# Tuning a minibinder against RsfS

The target is the ribosomal silencing factor RsfS from Alphaproteobacteria: MKNQNKIRELGNKERAIDIKDLVLSCLDRDKAEDVTLIDLEGKADFAHFMVVASGRSTRHVNSLAEKILADIKNEGFGGVGVEGMKEGNWVLIDALDVVIHIFIPEVRENYNIEKMWNFTLPVERTEA

The starting design is a 71-residue minibinder: GFREYPASDIEPDDIVLLRYANYPELVPVRVLGIPENEDRYLYIIEFEDGEIALARVFTDEFVLRLPRNRQ

Predicted complex (target, then binder):
């Protein structure tokens, strides 16, 4: 019954921006590839931002994930949910306000999770 | 058919029925993963057409799920 109250608490945009900026900086510093930021306002209610990136190998994907987790913890943004670390083909990090996906490129293309949240025209997809 | 179960009972491969922002009606999805942070889950879900998405569900909510065969 408290779902709406928790969604509003998650909606602190300033905190979300801080986490998002930290994550993007970490990905840039550690040479993640094809980094995409998706602002979810008006599109979904599970987070404020979704970040998608690629690593060159399972080791690189895991390394990127570990460094993001450490940075989030060190900055005091609280706990995280994590899925996929064992295999390193796809890692999802749930930081509440921001959700991060790190993929091997082949896996990223297969799942194509960013397609649904891309604000290009859904009927006529044009790569500009 | 779909019946209500506590969100904490949901497991990977369950089929759940969710209200999703981009869809006008409740949508059946397969749960692929259930990372948890604080008092909420982030379901990793697969639509019937194979697209992957995410849905936030609080740990104290109920979710519509198909009964499991041996469950």
């Amino acid at each position: 019954m408290k779902n709406q109250n928790k969604i509003r608490e998650l909606g602190n945009k300033e905190r979300a921006i801080d986490i998002k900026d930290l994550v993007l900086s970490c990905l840039d510093r550690d040479k993640a590839e094809d980094v995409t930021l998706i602002d979810l306002e008006g599109k979904a209610d599970f987070a404020h931002f979704m970040v998608v990136a690629s690593g060159r190998s399972t080791r690189h994907v895991n390394s990127l994930a570990e460094k993001i987790l450490a940075d989030i913890k060190n900055e005091g943004f609280g706990g995280v949910g994590v899925e996929g670390m064992k295999e390193g083909n796809w890692v999802l990090i749930d930081a509440l306000d921001v959700v991060i996906h790190i993929f091997i490129p082949e896996v990223r293309e297969n799942y194509n999770i960013e397609k649904m949240w891309n604000f290009t025209l859904p009927v006529e997809r044009t790569e500009a | 058919g779909f019946r209500e179960y506590p969100a904490s009972d949901i497991e990977p491969d369950d089929i759940v029925l969710l209200r999703y922002a981009n869809y006008p009606e409740l949508v059946p999805v397969r749960v692929l993963g259930i990372p948890e942070n604080e008092d909420r889950y982030l379901y990793i879900i697969e639509f019937e057409d194979g697209e992957i998405a995410l849905a936030r569900v609080f740990t104290d909510e109920f979710v519509l799920r198909l009964p499991r065969n041996r469950q």

The site is a sheet on RsfS bordered by loops and helices. Binder L42 and L54 cover a hydrophobic patch formed by target F46, L92 and V99, while binder N37 and R56 make polar contacts around target D94. Binder Y20, F47 and E51 meet a target helix carrying K115, M116 and W117.

Every structure here is predicted and every binding outcome is inferred from those models, with nothing measured. Each round mutates the baseline, meaning the best binder so far.

## Round 1: Positions 40, 54 and 56

What happens with R to E at position 40, L to Y at 54 and R to I at 56? Predicted binding gets much weaker, so the baseline stays.

The variant has no reliable pose. In the baseline, R56 forms a salt bridge with target D94. Losing it while adding an acid nearby may hurt, and tyrosine may crowd the space L54 fills.

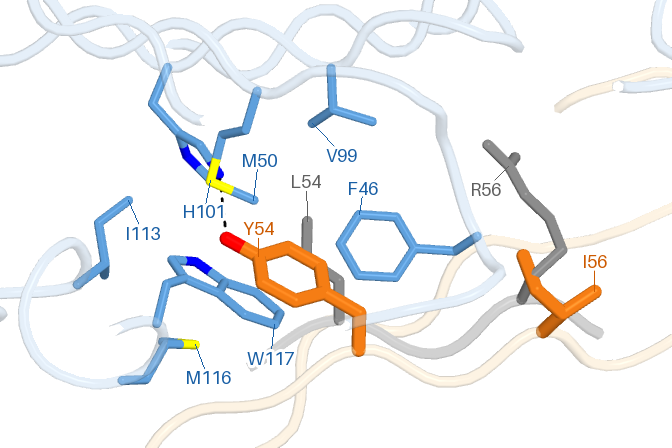
L to Y at 54 and R to I at 56 near target F46, V99 and H101, with old side chains gray, new ones orange and target residues blue. In every panel, a dashed line is a polar contact in that particular model; the description keeps to bonds found in a majority of the models.

## Round 2: Positions 52, 54, 56 and 58

Do I to L at position 52, L to Y at 54, R to A at 56 and F to Y at 58 make the binder stick better? No, expected binding is far worse.

All four sit on a strand that lies against the target, and their new contacts are uncertain. As in round 1, Y54 arrives and R56 leaves, so both are suspects.

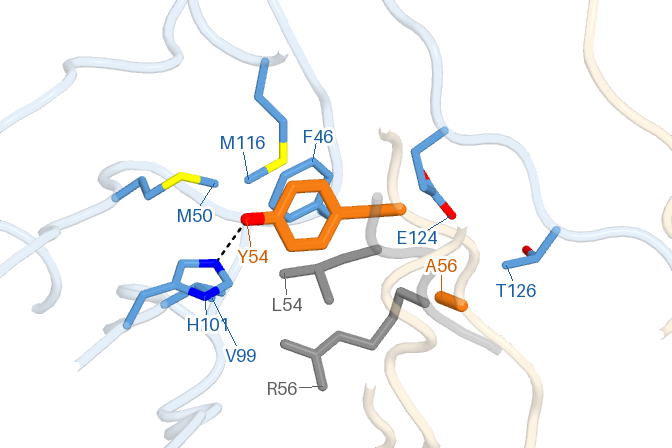
L to Y at 54 and R to A at 56, with target F46, M50 and H101.

## Round 3: Positions 33, 35, 38 and 43

Which way does binding move with G to R at position 33, P to A at 35, E to R at 38 and Y to F at 43? Sharply upward in the prediction, and this becomes the baseline.

G33 only grazes target E83, whereas R33 lies against target W90 and hydrogen-bonds to its backbone. Arginine's long, flat-tipped side chain suits an aromatic neighbor. Position 35 moves from target G81 and E83 to L92, position 38 moves from target L96 to I7, and F43 makes no lasting contact.

The binder also shifts, pairing R40 with target D94 and R56 with target D45. No single mutation can claim the gain.

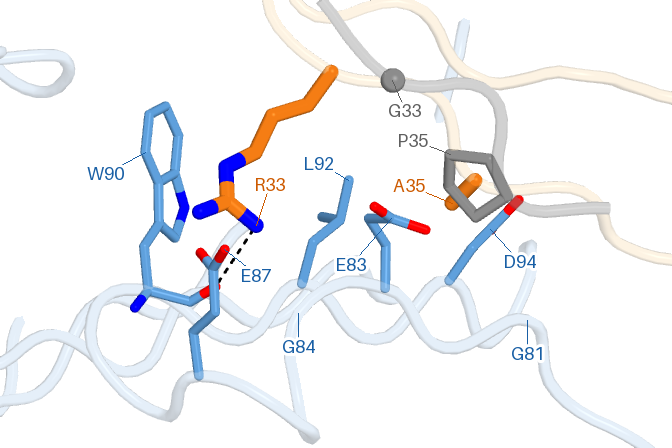
P to A at 35 and G to R at 33, with target E83, W90 and L92.

## Round 4: Positions 21, 40 and 56

What if we go with A to E at position 21, R to M at 40 and R to W at 56? Modelled binding weakens greatly.

In a shifted pose, M40 and W56 rest against target R8, while E21 stays off the interface. W56 hydrogen-bonds to target D45, but the salt bridges to target D45 and D94 are gone, which likely explains the drop.

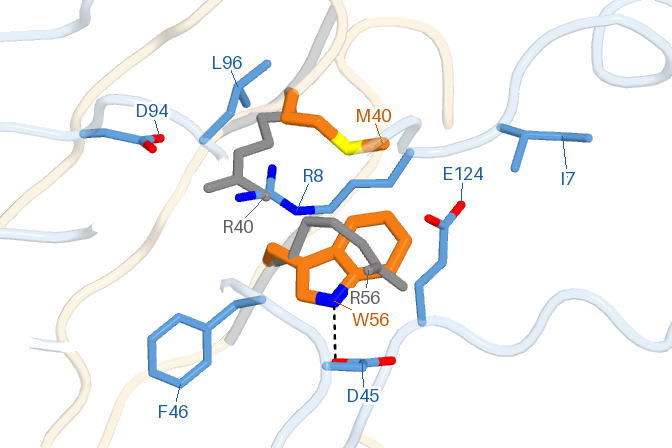
R to W at 56 and R to M at 40, with target R8, D45 and D94.

## Round 5: Positions 32, 42 and 44

Do L to Y at position 32, L to H at 42 and I to T at 44 tighten the grip? No, predicted binding is much worse.

No dependable pose emerges. In the baseline, L32 meets target Y111, L42 covers target F46 and V99, and I44 touches target W90 and L92. More polar side chains probably suit this oily surface poorly.

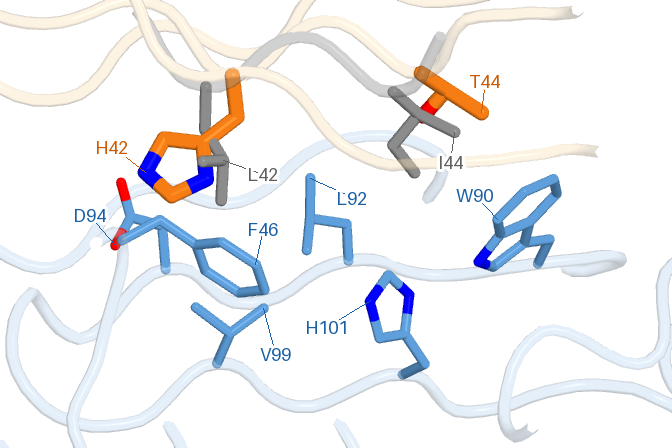
L to H at 42 and I to T at 44, with target F46, W90 and L92.

## Round 6: Positions 33, 42 and 56

Where does binding go with R to F at position 33, L to S at 42 and R to H at 56? Steeply downward, as computed.

The binder's placement becomes uncertain. Serine is probably too small and polar to replace L42, and mostly neutral histidine is a poor substitute for R56 opposite target D45.

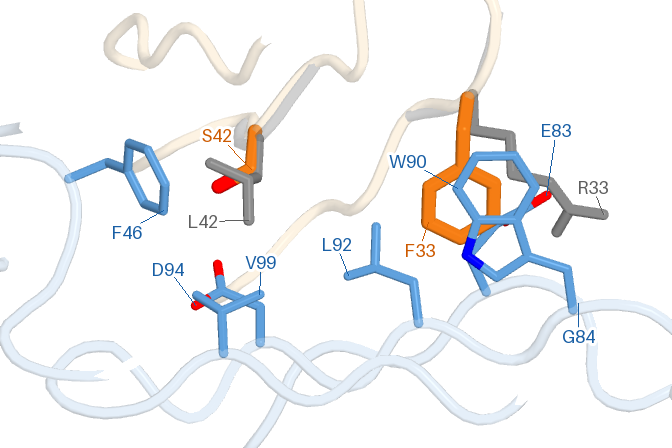
R to F at 33 and L to S at 42, overlaid on the baseline pose, with target F46, W90 and V99.

## Round 7: Positions 44, 52 and 54

What comes of I to V at position 44, I to V at 52 and L to D at 54? Predicted binding improves, and all three carry forward.

L54 touches target F46, M50 and H101. D54 keeps the F46 contact and hydrogen-bonds to H101, which may be why a charge fits beside this hydrophobic patch. V44 retains target W90 but loses L92, while V52 reaches target Y111 as well as I113. The valines may share the credit.

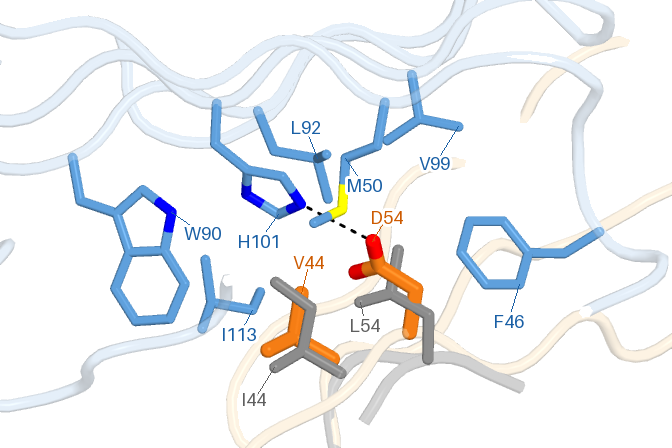
L to D at 54 and I to V at 44, with target F46, W90 and H101.

## Round 8: Positions 37, 38 and 58

Does the binder hold better with N to L at position 37, R to K at 38 and F to Y at 58? No, it is predicted to bind far more weakly.

N37 hydrogen-bonds to the target backbone at G79 and D94, something leucine's side chain cannot do. K38 also drops R38's bond to target G79, while Y58 stays on target R8. The lost hydrogen bonds are a plausible cause.

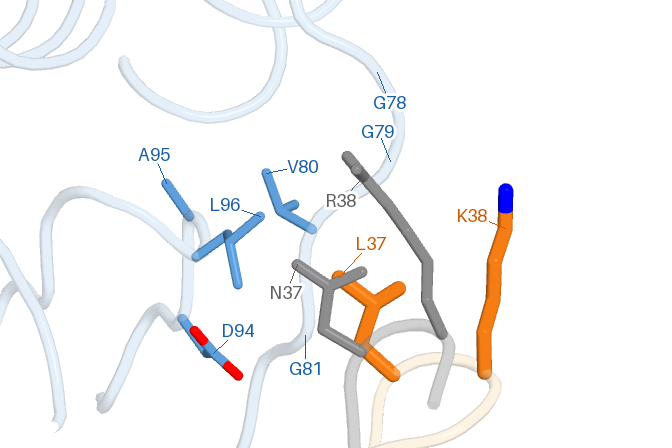
N to L at 37 and R to K at 38, with target G79, V80 and D94.

## Round 9: Positions 42, 53 and 61

In which direction do L to Y at position 42, A to V at 53 and E to P at 61 push binding? Far downward in the model, with no trustworthy pose.

L42 nestles among target F46, L92, D94 and V99, where tyrosine may be too large or polar. Added bulk at 53, beside target M116, or proline in the binder's loop could also contribute.

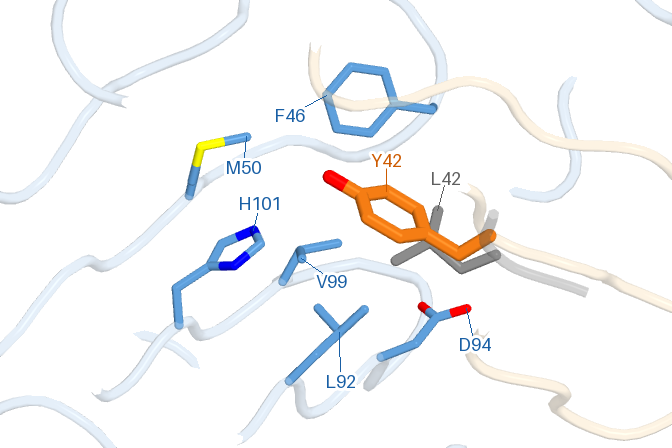
L to Y at 42, with target F46, L92, D94 and V99.

## Round 10: Positions 32, 33 and 37

What happens with L to A at position 32, R to W at 33 and N to K at 37? Expected binding falls heavily.

The new contacts cannot be read reliably. Alanine probably falls short of target Y111, tryptophan removes the positive charge near target E83, and lysine may be too long to reproduce N37's hydrogen bonds.

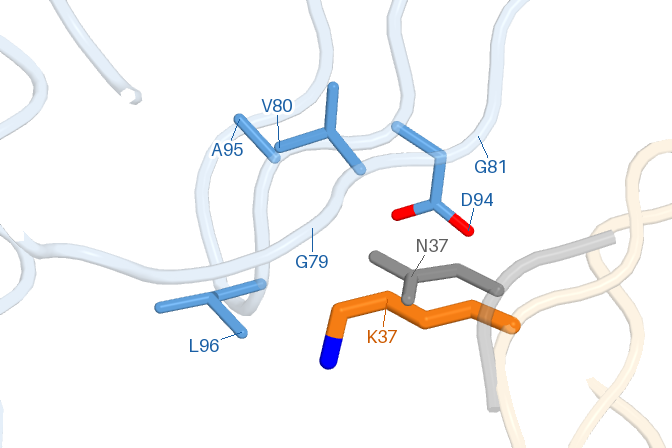
N to K at 37, with target G79, D94 and L96.

## Round 11: Positions 23, 36, 38 and 56

Do Y to R at position 23, E to D at 36, R to K at 38 and R to N at 56 help? No, computed binding is much worse.

The pose shifts. N56 still touches target F46 but loses the salt bridge to target D45, and K38 merely brushes target G79. Positions 23 and 36 have little contact before or after, so the lost polar links look more important.

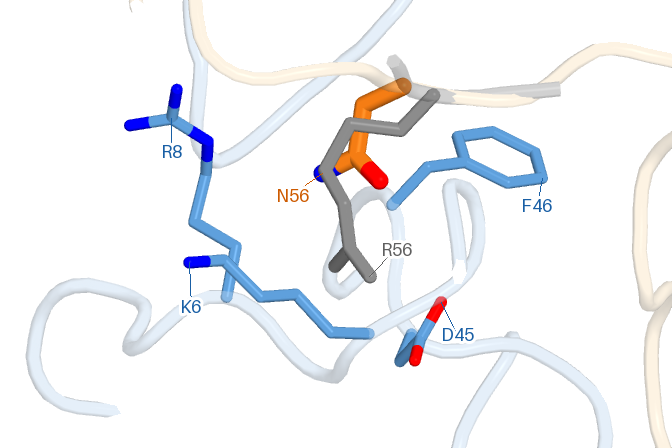
R to N at 56, with target D45 and F46.

## Round 12: Positions 20, 33, 35 and 38

Which way does binding go with Y to R at position 20, R to V at 33, A to H at 35 and R to F at 38? Strongly downward, by prediction.

Positions 20, 33 and 38 let go of target W117, W90 and G79, respectively. H35 gains a hydrogen bond to target D94, but binder R40 loses its salt bridge there, so the new contact may compete with a better one.

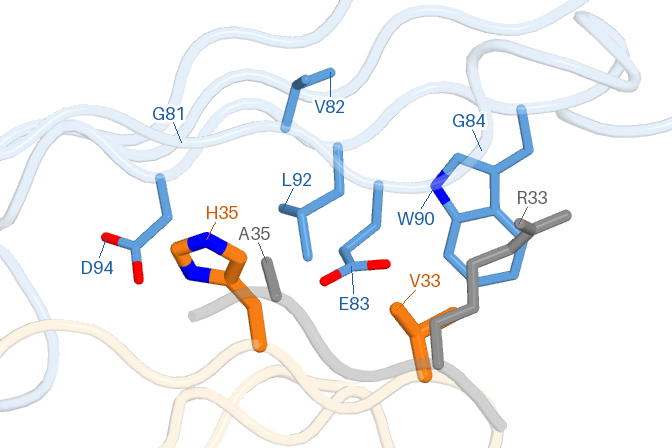
A to H at 35 and R to V at 33, with target E83, W90 and D94.

## Round 13: Positions 20, 35 and 51

What if we try Y to V at position 20, A to R at 35 and E to D at 51? Modelled binding gets far weaker.

A35 sits against target L92, whereas R35 only skims the surface of a repositioned interface. V20 trades target W117 for M116, and D51 keeps the salt bridge to target K115. Together with round 12, this suggests position 35 has little spare room.

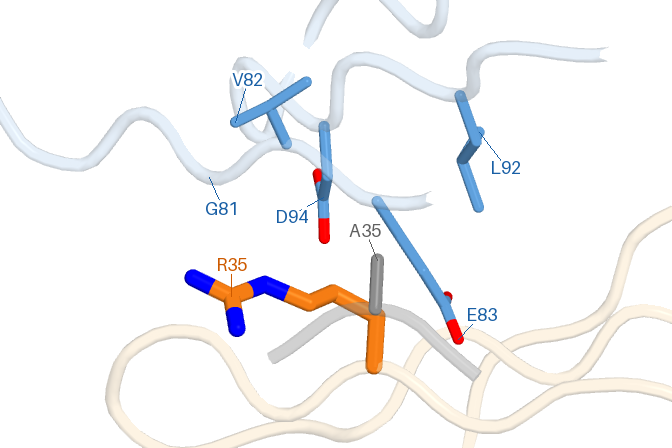
A to R at 35, with target E83, L92 and D94.

## Round 14: Positions 23, 38 and 58

Do Y to W at position 23, R to F at 38 and F to V at 58 make the binder stickier? No, predicted binding is worse.

W23 gains contact with target M116, but F38 swaps the hydrogen bond to target G79 for packing against target R8, which the smaller V58 no longer reaches. The added packing apparently cannot cover the losses.

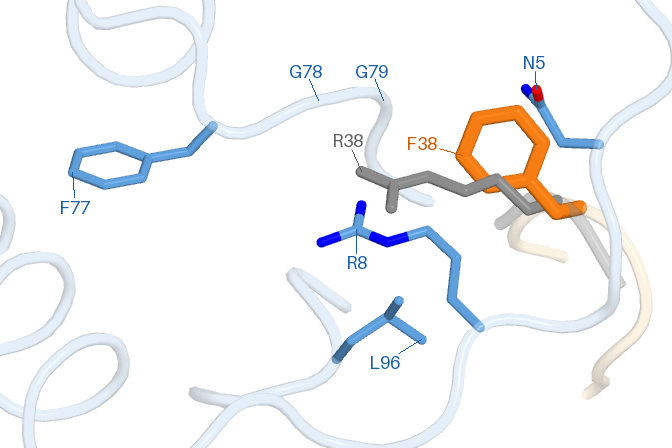
R to F at 38, with target R8 and G79.

## Round 15: Positions 2, 27 and 51

Where does binding head with F to Y at position 2, V to S at 27 and E to N at 51? Upward in the prediction, giving a new baseline.

Positions 2 and 27 make no stable target contact in either form. N51 stays against target M116 but gives up E51's salt bridge to target K115. The contacts do not explain this gain.

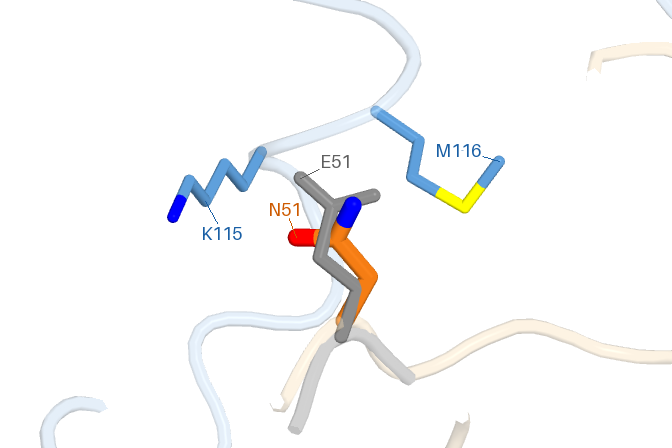
E to N at 51, with target K115 and M116.

## Round 16: Positions 21, 51, 54 and 58

What follows from A to E at position 21, N to Y at 51, D to L at 54 and F to Y at 58? Computed binding gets weaker.

The binder shifts, with Y51 reaching target K115 and F119, and Y58 bonding to the backbone of target R8. However, E21 approaches the like-charged target D45 and L54 cannot hydrogen-bond to target H101. Either could outweigh the gains.

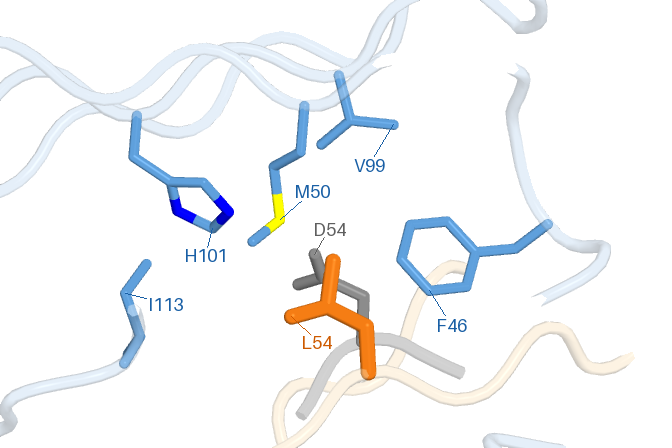
D to L at 54, with target F46 and H101.

## Round 17: Positions 33, 54 and 56

Is binding better with R to G at position 33, D to L at 54 and R to K at 56? No, it is predicted to be worse.

K56 preserves arginine's contacts with target D45 and F46. That points toward the other mutations: G33 abandons target W90, and L54 again gives up the hydrogen bond to target H101.

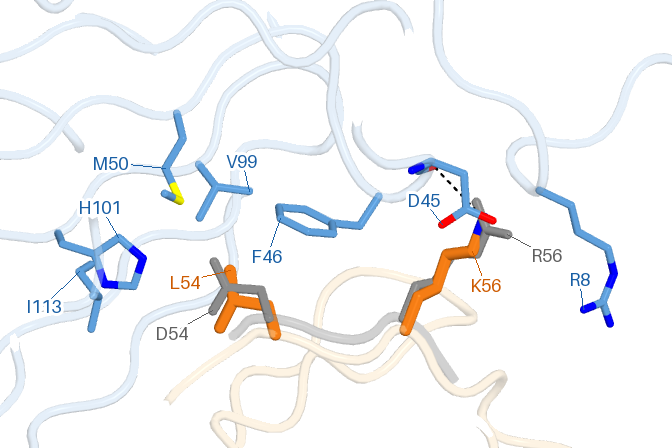
D to L at 54 and R to K at 56, with target D45, F46 and H101.

## The resulting design

The best design comes from round 15, retains the mutations of rounds 3 and 7, and is predicted to bind far better than the start, in a confidently modelled pose: GYREYPASDIEPDDIVLLRYANYPELSPVRVLRIAENRDRYLFVIEFEDGNVADARVFTDEFVLRLPRNRQ

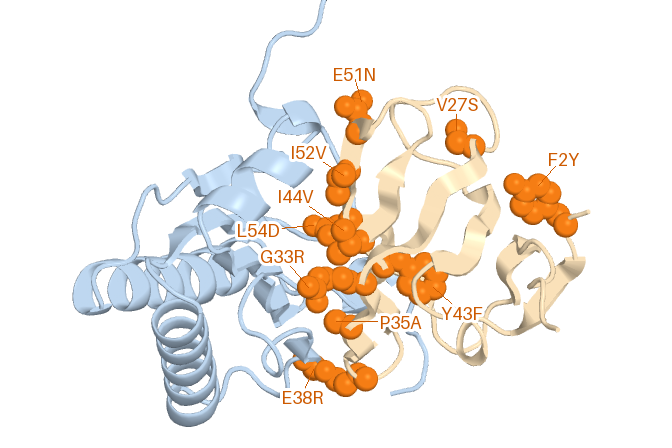
The final complex, with the target pale blue, the binder pale orange and side chains that differ from the start as orange spheres.

## What RsfS wants from a binder

Because mutations come in groups, each preference is an inference. The predictions favor a compact hydrophobic center: leucine at binder position 42 over target F46, L92 and V99, a small residue at 35, and modest aliphatic side chains at 44 and 52. An aromatic at 20 covers target M116 and W117.

Around that center, they favor well-matched polar partners. Binder N37 and R38 bond to the target backbone, R33 lies on target W90, and D54 pairs with target H101. Positive charges at 40 and 56 meet target D94 and D45.

They disfavor polar or aromatic replacements at 42, bulk at 35, tyrosine at 54, losing the charge at 40 or 56, and trading hydrogen bonds to the target backbone for extra packing.